# Replacements in a minibinder against competence protein ComFB

A phenylalanine on a helix of the target, competence protein ComFB from Eubacteriales, gave this site an aromatic landmark among charged and aliphatic side chains. The starting design, an 80-residue minibinder, met the site mainly through its first helix.

Target sequence: MVVNCTEIAVRELFPEALKSYQQRVNNICTCQRCLDDIVALALNYLPPHYVGSERGSIITSVDYQRLGGRTEVFARICQAIKVVYENPRHHIE

Starting binder sequence: DDEIAAIVFEQFLKEARELLKKAKDKKEKKAVARQAIRIAKKLFELIETLDLSDEFREELKKKLREFIDGWEKLLRELES

Here is the predicted structure of the unmutated complex.
């Protein structure tokens, strides 16, 4: 099967990034629409890394485990949180 | 902006320290230190191009300089 390693990294780091941002900014909306928008924007900021793999080969990718790669993913999540926080879409439906 | 930079910088410091704690021998500790120094130097250069308040920019530069100095000292001790 085909997986996007960038998506895995974003989803793994998302709770910590949101928690850290919430400690500095009050009233972050955590409805499902806002959370989905944040993840989508973060993924759009990052290059995709598709691999064809079983679950084992996904775990062995070291690029997103490097300190620099994790820092980049974390920063993009925070940027996405800021955008969604300032321009929420949950009332547009 | 200042808030995102603060959050990212604190996470970077935290992860670098955690990687050092997990390092089991001198080889792994040297690798962590080299990576931390490299990234911190890139962040130091990047700060001048970021849209930050002047007060926060100077504070972050001071902290990064202290971070780099401390880790370079550790790296030299590990290499001796």
């Amino acid at each position: 099967m085909v997986v996007n390693c960038t998506e895995i990294a974003v989803r793994e780091l998302f709770p910590e990034a949101l928690k850290s941002y919430q400690q500095r900014v009050n009233n972050i909306c955590t409805c499902q629409r806002c959370l989905d928008d944040i993840v989508a924007l973060a993924l759009n900021y990052l290059p995709p890394h598709y691999v064809g793999s079983e679950r084992g080969s996904i775990i062995t990718s070291v690029d997103y485990q490097r300190l620099g790669g994790r820092t980049e993913v974390f920063a993009r999540i925070c940027q996405a949180i800021k955008v969604v926080y300032e321009n929420p879409r949950h009332h547009i439906e | 902006d200042d808030e995102i930079a603060a959050i990212v910088f604190e996470q970077f410091l935290k992860e670098a320290r955690e990687l050092l704690k997990k390092a089991k021998d001198k080889k792994e500790k040297k690798a962590v230190a080299r990576q931390a120094i490299r990234i911190a130097k890139k962040l130091f250069e990047l700060i001048e191009t970021l849209d930050l308040s002047d007060e926060f920019r100077e504070e972050l530069k001071k902290k990064l300089r202290e971070f780099i100095d401390g880790w370079e000292k550790l790296l030299r001790e590990l290499e001796s």

All structures and outcomes here were computed, and none was confirmed by experiment. Each candidate was compared with its parent sequence, the best design up to that point, and all replacements were in the binder.

## Candidate 1: p.Gln11Asn + p.Gln35Gly

Binder Gln11, in helix 1, hydrogen-bonded to target Glu16 and rested against Phe74. Binder Gln35, in helix 2, grazed target Arg66, Leu67 and Gly68. This form of the binder was predicted to grip the target about as tightly as the parent sequence and was not kept.

Asn11 still met target Phe74 but lost the hydrogen bond, while Gly35 brushed target Tyr64. Neither that bond nor the Gln35 side chain seemed essential, although the two replacements could have offset each other.

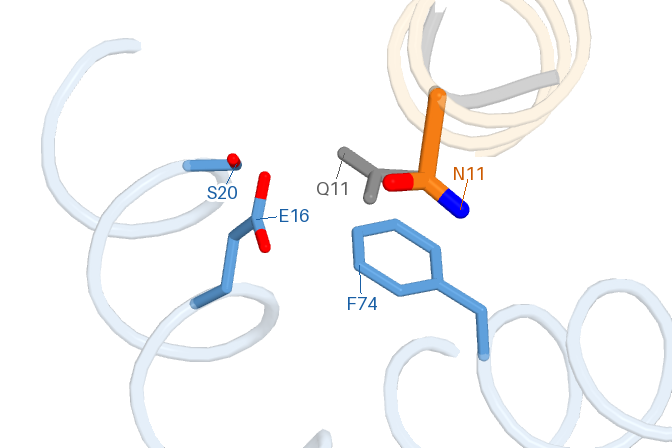
The p.Gln11Asn replacement, with the old side chain in gray, the new one in orange, and target Glu16, Ser20 and Phe74 in blue. Dashes in these pictures mark polar contacts in a single prediction; the text counts only contacts that most of the models share.

## Candidate 2: p.Glu15Asn

Binder Glu15, in helix 1, formed a salt bridge with target Arg70 but also lay near the like charge of target Glu16. Following p.Glu15Asn, the binder was expected to bind about as strongly as before, and the parent sequence stood.

Asn15 only skimmed target Leu67 and Arg70. Removing the charge probably gave up an attraction and a repulsion together, with little net effect.

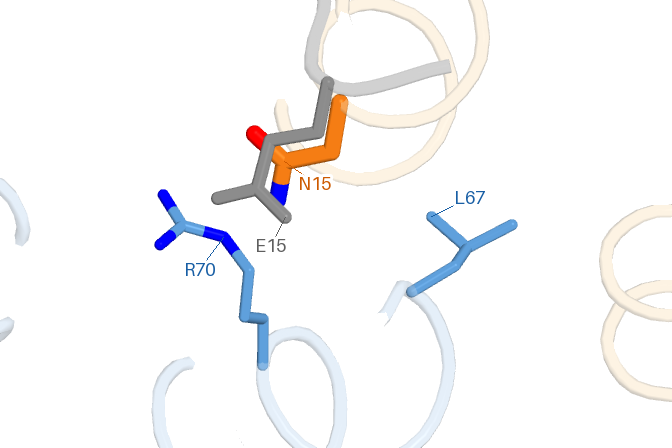
The p.Glu15Asn replacement beside target Leu67 and Arg70.

## Candidate 3: p.Ile4Glu

Binder Ile4, early in helix 1, nestled against target Cys78, Gln79 and Lys82. The computed effect of p.Ile4Glu on binding was negative, so isoleucine stayed.

The binder could not be placed reliably, leaving no new contacts to interpret. A carboxylate is costly to shield from water and may have suited this packing position poorly, even with a target lysine nearby.

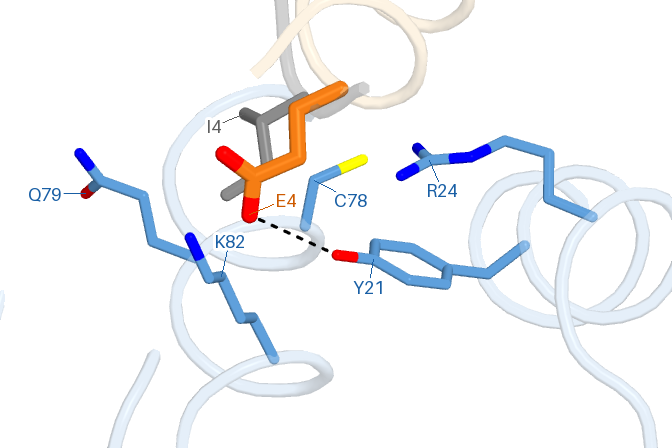
The p.Ile4Glu replacement with target Tyr21, Arg24, Cys78, Gln79 and Lys82.

## Candidate 4: p.Ile7Val

Binder Ile7, in helix 1, sat against target Ser20, Tyr21, Arg24 and Phe74. The p.Ile7Val variant gave approximate parity in predicted affinity and was not carried forward.

Val7 reached the same target residues. Valine keeps the branched, nonpolar character of isoleucine with one carbon fewer, which apparently sufficed in this background.

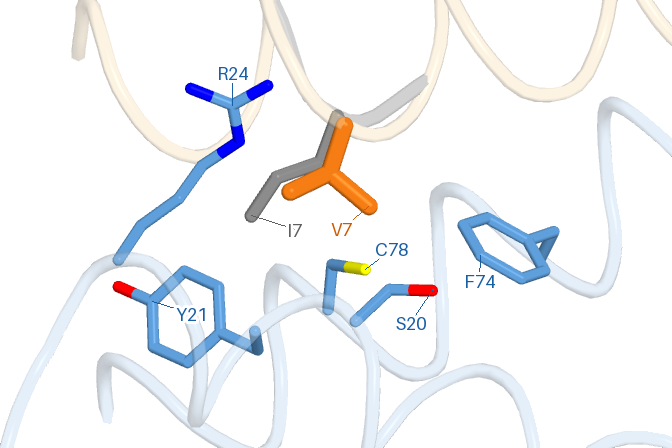
The p.Ile7Val replacement among target Ser20, Tyr21, Arg24, Phe74 and Cys78.

## Candidate 5: p.Ile4Phe

An aromatic ring replaced binder Ile4, the helix 1 residue lying against target Cys78, Gln79 and Lys82. The modelled grip of the p.Ile4Phe variant loosened, and the parent sequence was retained.

The predicted arrangement was again too uncertain to yield contacts. Hydrophobicity alone seemed insufficient here, perhaps because a broad, rigid ring did not fit the space that isoleucine filled.

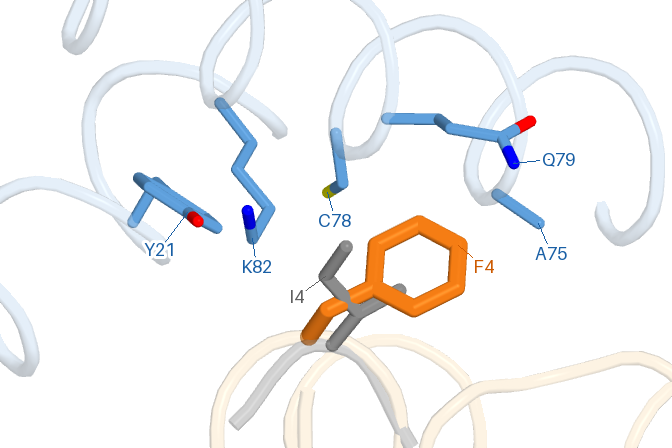
The p.Ile4Phe replacement with target Tyr21, Ala75, Cys78, Gln79 and Lys82.

## Candidate 6: p.Gln35Ile

Binder Gln35 made only glancing contact from helix 2 with target Arg66, Leu67 and Gly68. The predicted affinity of the p.Gln35Ile variant, set against the parent sequence, came out about even, and glutamine remained.

Ile35 settled against target Tyr64 and Leu67, and binder Val32 also reached that tyrosine. The contacts did not explain why this added nonpolar packing brought no benefit.

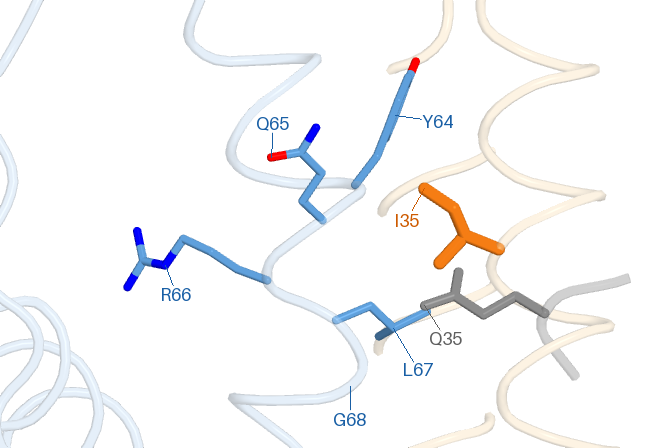
The p.Gln35Ile replacement beside the target stretch from Tyr64 to Gly68.

## Candidate 7: p.Glu3Asp + p.Gln35Glu

Binder Glu3, in helix 1, lightly touched target Arg24 and Val25, as binder Gln35 did target Arg66, Leu67 and Gly68. The doubly replaced form was predicted to grip the target more tightly and became the parent sequence.

Asp3 lay against target Arg24 and formed a salt bridge with it, while Glu35 just brushed target Tyr64, Gln65, Leu67 and Gly68. The shorter acid may have placed its charge better for the arginine, but neither replacement was tried alone, so the credit belonged to the pair.

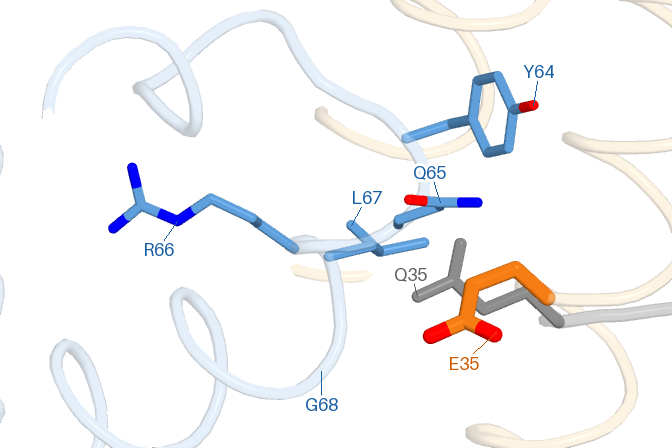
The p.Gln35Glu replacement beside the target stretch from Tyr64 to Gly68.

## Candidate 8: p.Glu15Met

Methionine replaced binder Glu15, whose charge was paired with target Arg70 and close to that of target Glu16. Following p.Glu15Met, the binder was predicted to bind more strongly, and the replacement was carried forward.

Met15 packed against target Leu67, Arg70 and Thr71. Since asparagine had removed the same charge without benefit, the gain probably came from a long, flexible, nonpolar side chain covering the leucine and the carbon-rich parts of its neighbours.

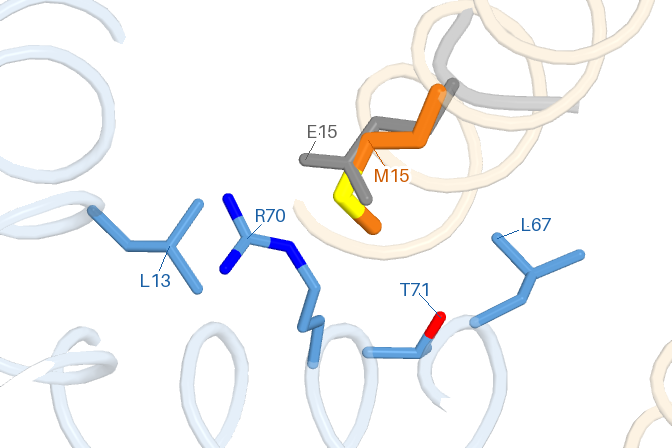
The p.Glu15Met replacement with target Leu13, Leu67, Arg70 and Thr71.

## Candidate 9: p.Lys14Arg + p.Glu35Met

Binder Lys14, in helix 1, formed a salt bridge with target Glu16, and binder Glu35 by now rested against target Tyr64. This variant showed a large loss of predicted affinity and was dropped.

Arg14 preserved the salt bridge. Met35 lay against target Leu67 instead of Tyr64, and binder Ile39 also met that leucine. Losing the acid or its tyrosine contact may have mattered, as may the bulkier arginine, but their effects could not be separated.

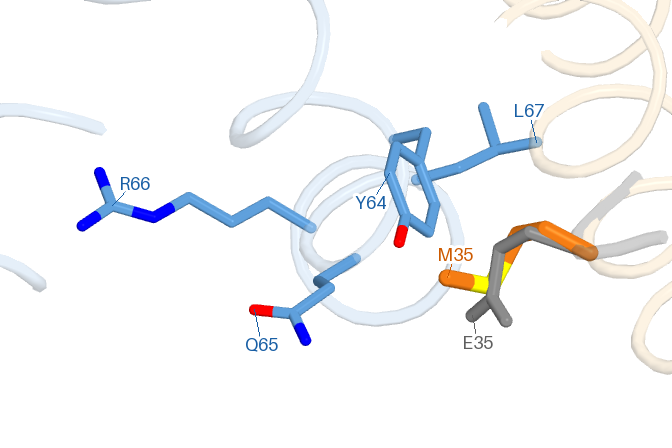
The p.Glu35Met replacement with target Tyr64, Gln65, Arg66 and Leu67.

## Candidate 10: p.Asp1Ser

Binder Asp1, in the loop at the amino terminus, leaned on target Lys82 and made a salt bridge with it. The predicted effect of p.Asp1Ser on binding was positive, and serine entered the parent sequence.

Ser1 scarcely reached target Lys82, so the contacts did not account for the gain. The terminal salt bridge was evidently dispensable in this prediction.

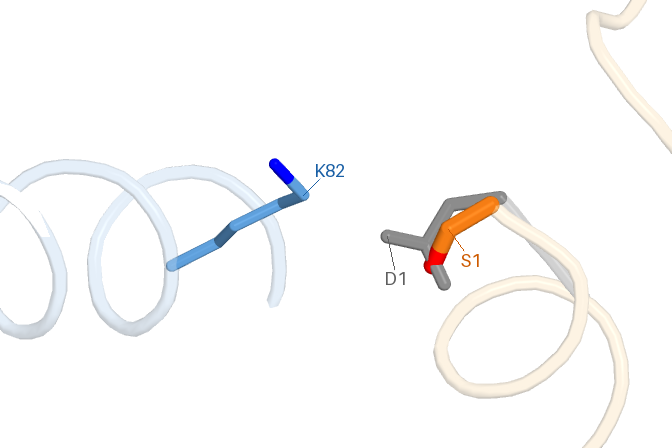
The p.Asp1Ser replacement beside target Lys82.

## Candidate 11: p.Ile7Val

In the updated parent sequence, binder Ile7 still lay against target Ser20, Tyr21, Arg24 and Phe74. The modelled grip of the p.Ile7Val variant loosened sharply, and isoleucine was kept.

Val7 held those contacts and added target Cys78, while binder Ala6 met target Arg24. However, binder Asp3 lost its salt bridge to that arginine, and binder Leu19 left target Asp63 and Tyr64. The smaller side chain may have shifted helix 1, disturbing contacts that had not been present in the starting design, where valine was tolerated.

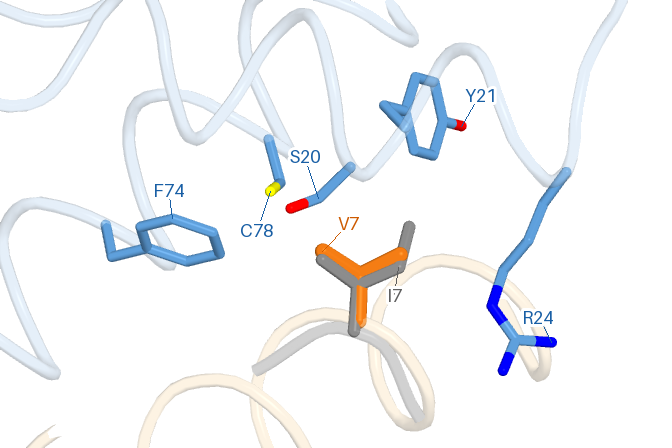
The p.Ile7Val replacement with target Ser20, Tyr21, Arg24, Phe74 and Cys78.

## Candidate 12: p.Gln11Phe

Binder Gln11, in helix 1, rested on target Phe74, now without its original hydrogen bond. Set against the parent sequence, the computed affinity of p.Gln11Phe came out behind, and the candidate was set aside.

Phe11 contacted target Leu13, Glu16, Thr71 and Phe74, but binder Met15 lost target Arg70 and Thr71, and binder Leu19 lost target Asp63. The ring probably competed with the methionine one helical turn away, a kind of crowding that the small asparagine would not have caused.

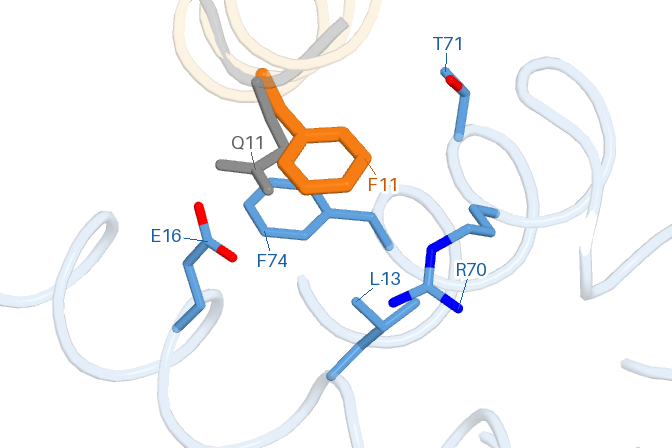
The p.Gln11Phe replacement among target Leu13, Glu16, Arg70, Thr71 and Phe74.

## Candidate 13: p.Leu19Met

Binder Leu19, late in helix 1, fitted against target Asp63, Tyr64 and Leu67. The p.Leu19Met form was expected to grip the target less tightly and was not adopted.

Met19 lay against target Arg66 and Leu67, and binder Ala16 also reached that leucine. Target Tyr64 lost its packing with binder Ala31, Val32 and Glu35 as well as position 19. The branched shape of Leu19 may have helped seat both binder helices around the tyrosine.

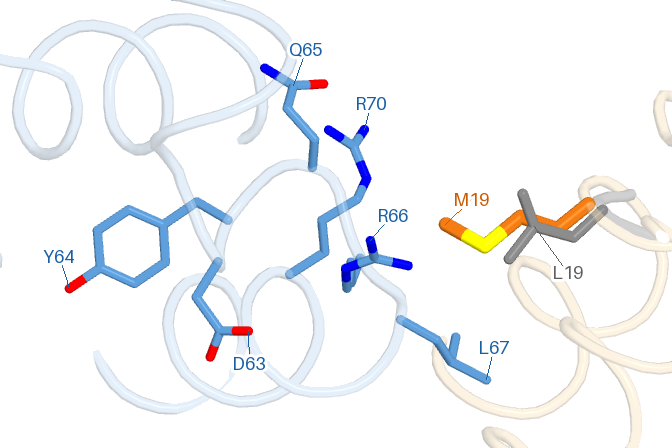
The p.Leu19Met replacement with target Asp63 through Leu67 and Arg70.

## Candidate 14: p.Leu19His

A polar ring took the place of binder Leu19, which had touched target Asp63, Tyr64 and Leu67. Following p.Leu19His, the binder was predicted to bind far more weakly, so leucine stayed.

His19 kept target Leu67 and hydrogen-bonded to the backbone of target Gln65. Binder Phe12 reached target Thr71, and binder Glu35 gained a salt bridge to target Arg66 and a hydrogen bond to the backbone of target Gly68. As with methionine, though, binder Ala31, Val32 and Glu35 all left target Tyr64. The new polar bonds apparently could not make up for that packing.

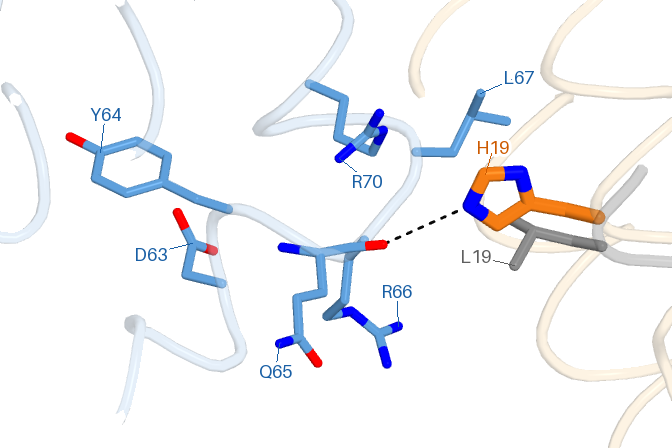
The p.Leu19His replacement with target Asp63 through Leu67 and Arg70.

## Candidate 15: p.Ile4Leu

Binder Ile4 at this stage contacted target Tyr21 along with Cys78, Gln79 and Lys82. The p.Ile4Leu variant brought a loss of predicted affinity and was not kept.

Leu4 retained only target Cys78 and Gln79. Binder Val8 gained target Cys78, binder Ala16 gained target Leu67, and binder Glu35 hydrogen-bonded to the backbone of target Gly68. Meanwhile, binder Leu19 lost target Asp63 and Tyr64, and binder Ala31 also left the tyrosine. With glutamate, phenylalanine and even an isomer of isoleucine falling behind, the position seemed to select for exact shape.

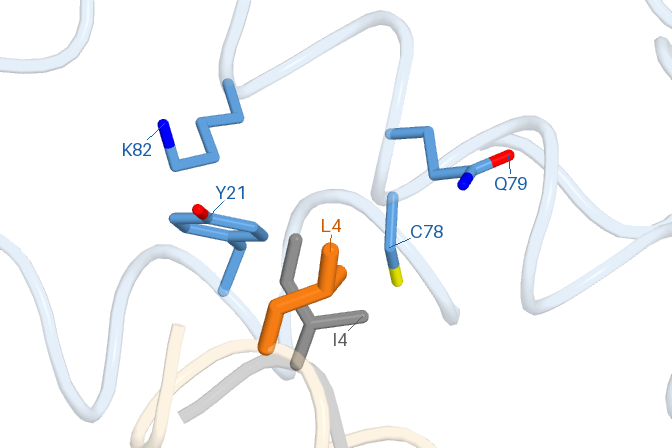
The p.Ile4Leu replacement beside target Tyr21, Cys78, Gln79 and Lys82.

## Candidate 16: p.Glu58Gln

Binder Glu58, in helix 3, had no consistent contact with the target. The predicted grip of the p.Glu58Gln variant neither tightened nor loosened appreciably, and the parent sequence stood.

Gln58 likewise found no lasting partner on the target, so this charge was probably too remote to matter.

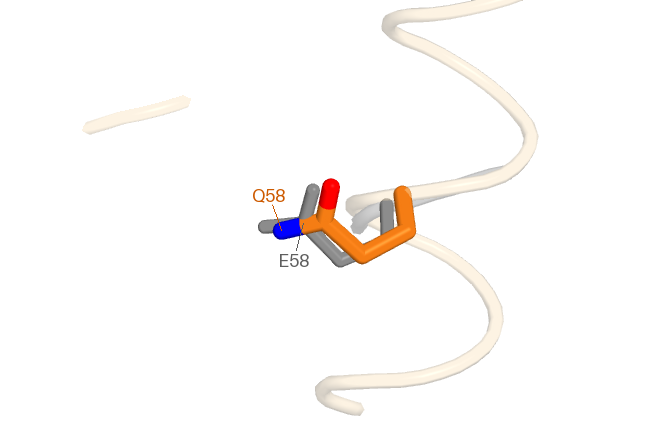
The p.Glu58Gln replacement, with no target residue near enough to be drawn.

## The design with p.Asp1Ser + p.Glu3Asp + p.Glu15Met + p.Gln35Glu

Candidate 10 was the best design overall. Its predicted binding was far better than that of the starting design, and its interface was modelled with confidence.

Final binder sequence: SDDIAAIVFEQFLKMARELLKKAKDKKEKKAVAREAIRIAKKLFELIETLDLSDEFREELKKKLREFIDGWEKLLRELES

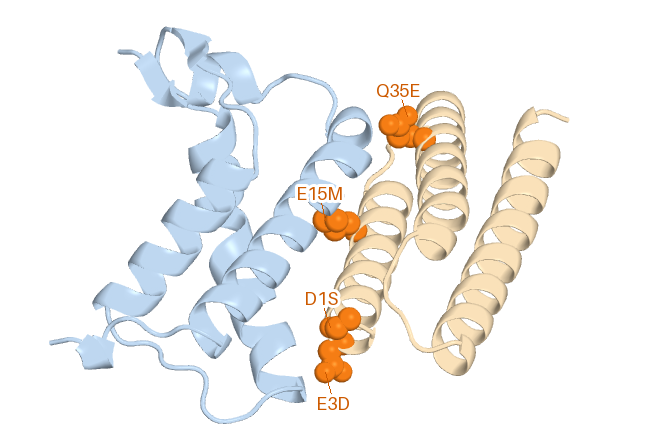
The whole final complex, with the target in pale blue, the binder in pale orange, and side chains that differ from the start as orange spheres.

## What the predictions favored against ComFB

The predictions favored a closely fitted nonpolar face on binder helix 1. Binder Ile4 suited target Tyr21, Cys78, Gln79 and Lys82, and binder Ile7 suited the patch around target Tyr21 and Phe74. Position 15 did best with a long nonpolar methionine over target Leu67, Arg70 and Thr71. Position 19 preferred leucine, which joined binder Ala31, Val32 and Glu35 around target Tyr64. Binder Val8, Phe12 and Ile39 met target Ala75, Leu67 and Gly68, respectively, but were never varied.

Complementary charges bordered this face, with binder Asp3 and Glu10 at target Arg24 and binder Lys14 at target Glu16. In the binder, Asp3 and Glu35 were favored as a pair, serine was preferred to aspartate at position 1, and a modest polar side chain sufficed at position 11.

The predictions argued against reshaping binder Ile4 or Leu19, placing a bulky ring at position 11, combining Arg14 with Met35, or shortening Ile7 in the improved background. Added contacts were an unreliable guide, and every candidate that gained them while giving up packing on target Tyr64 was predicted to bind more weakly.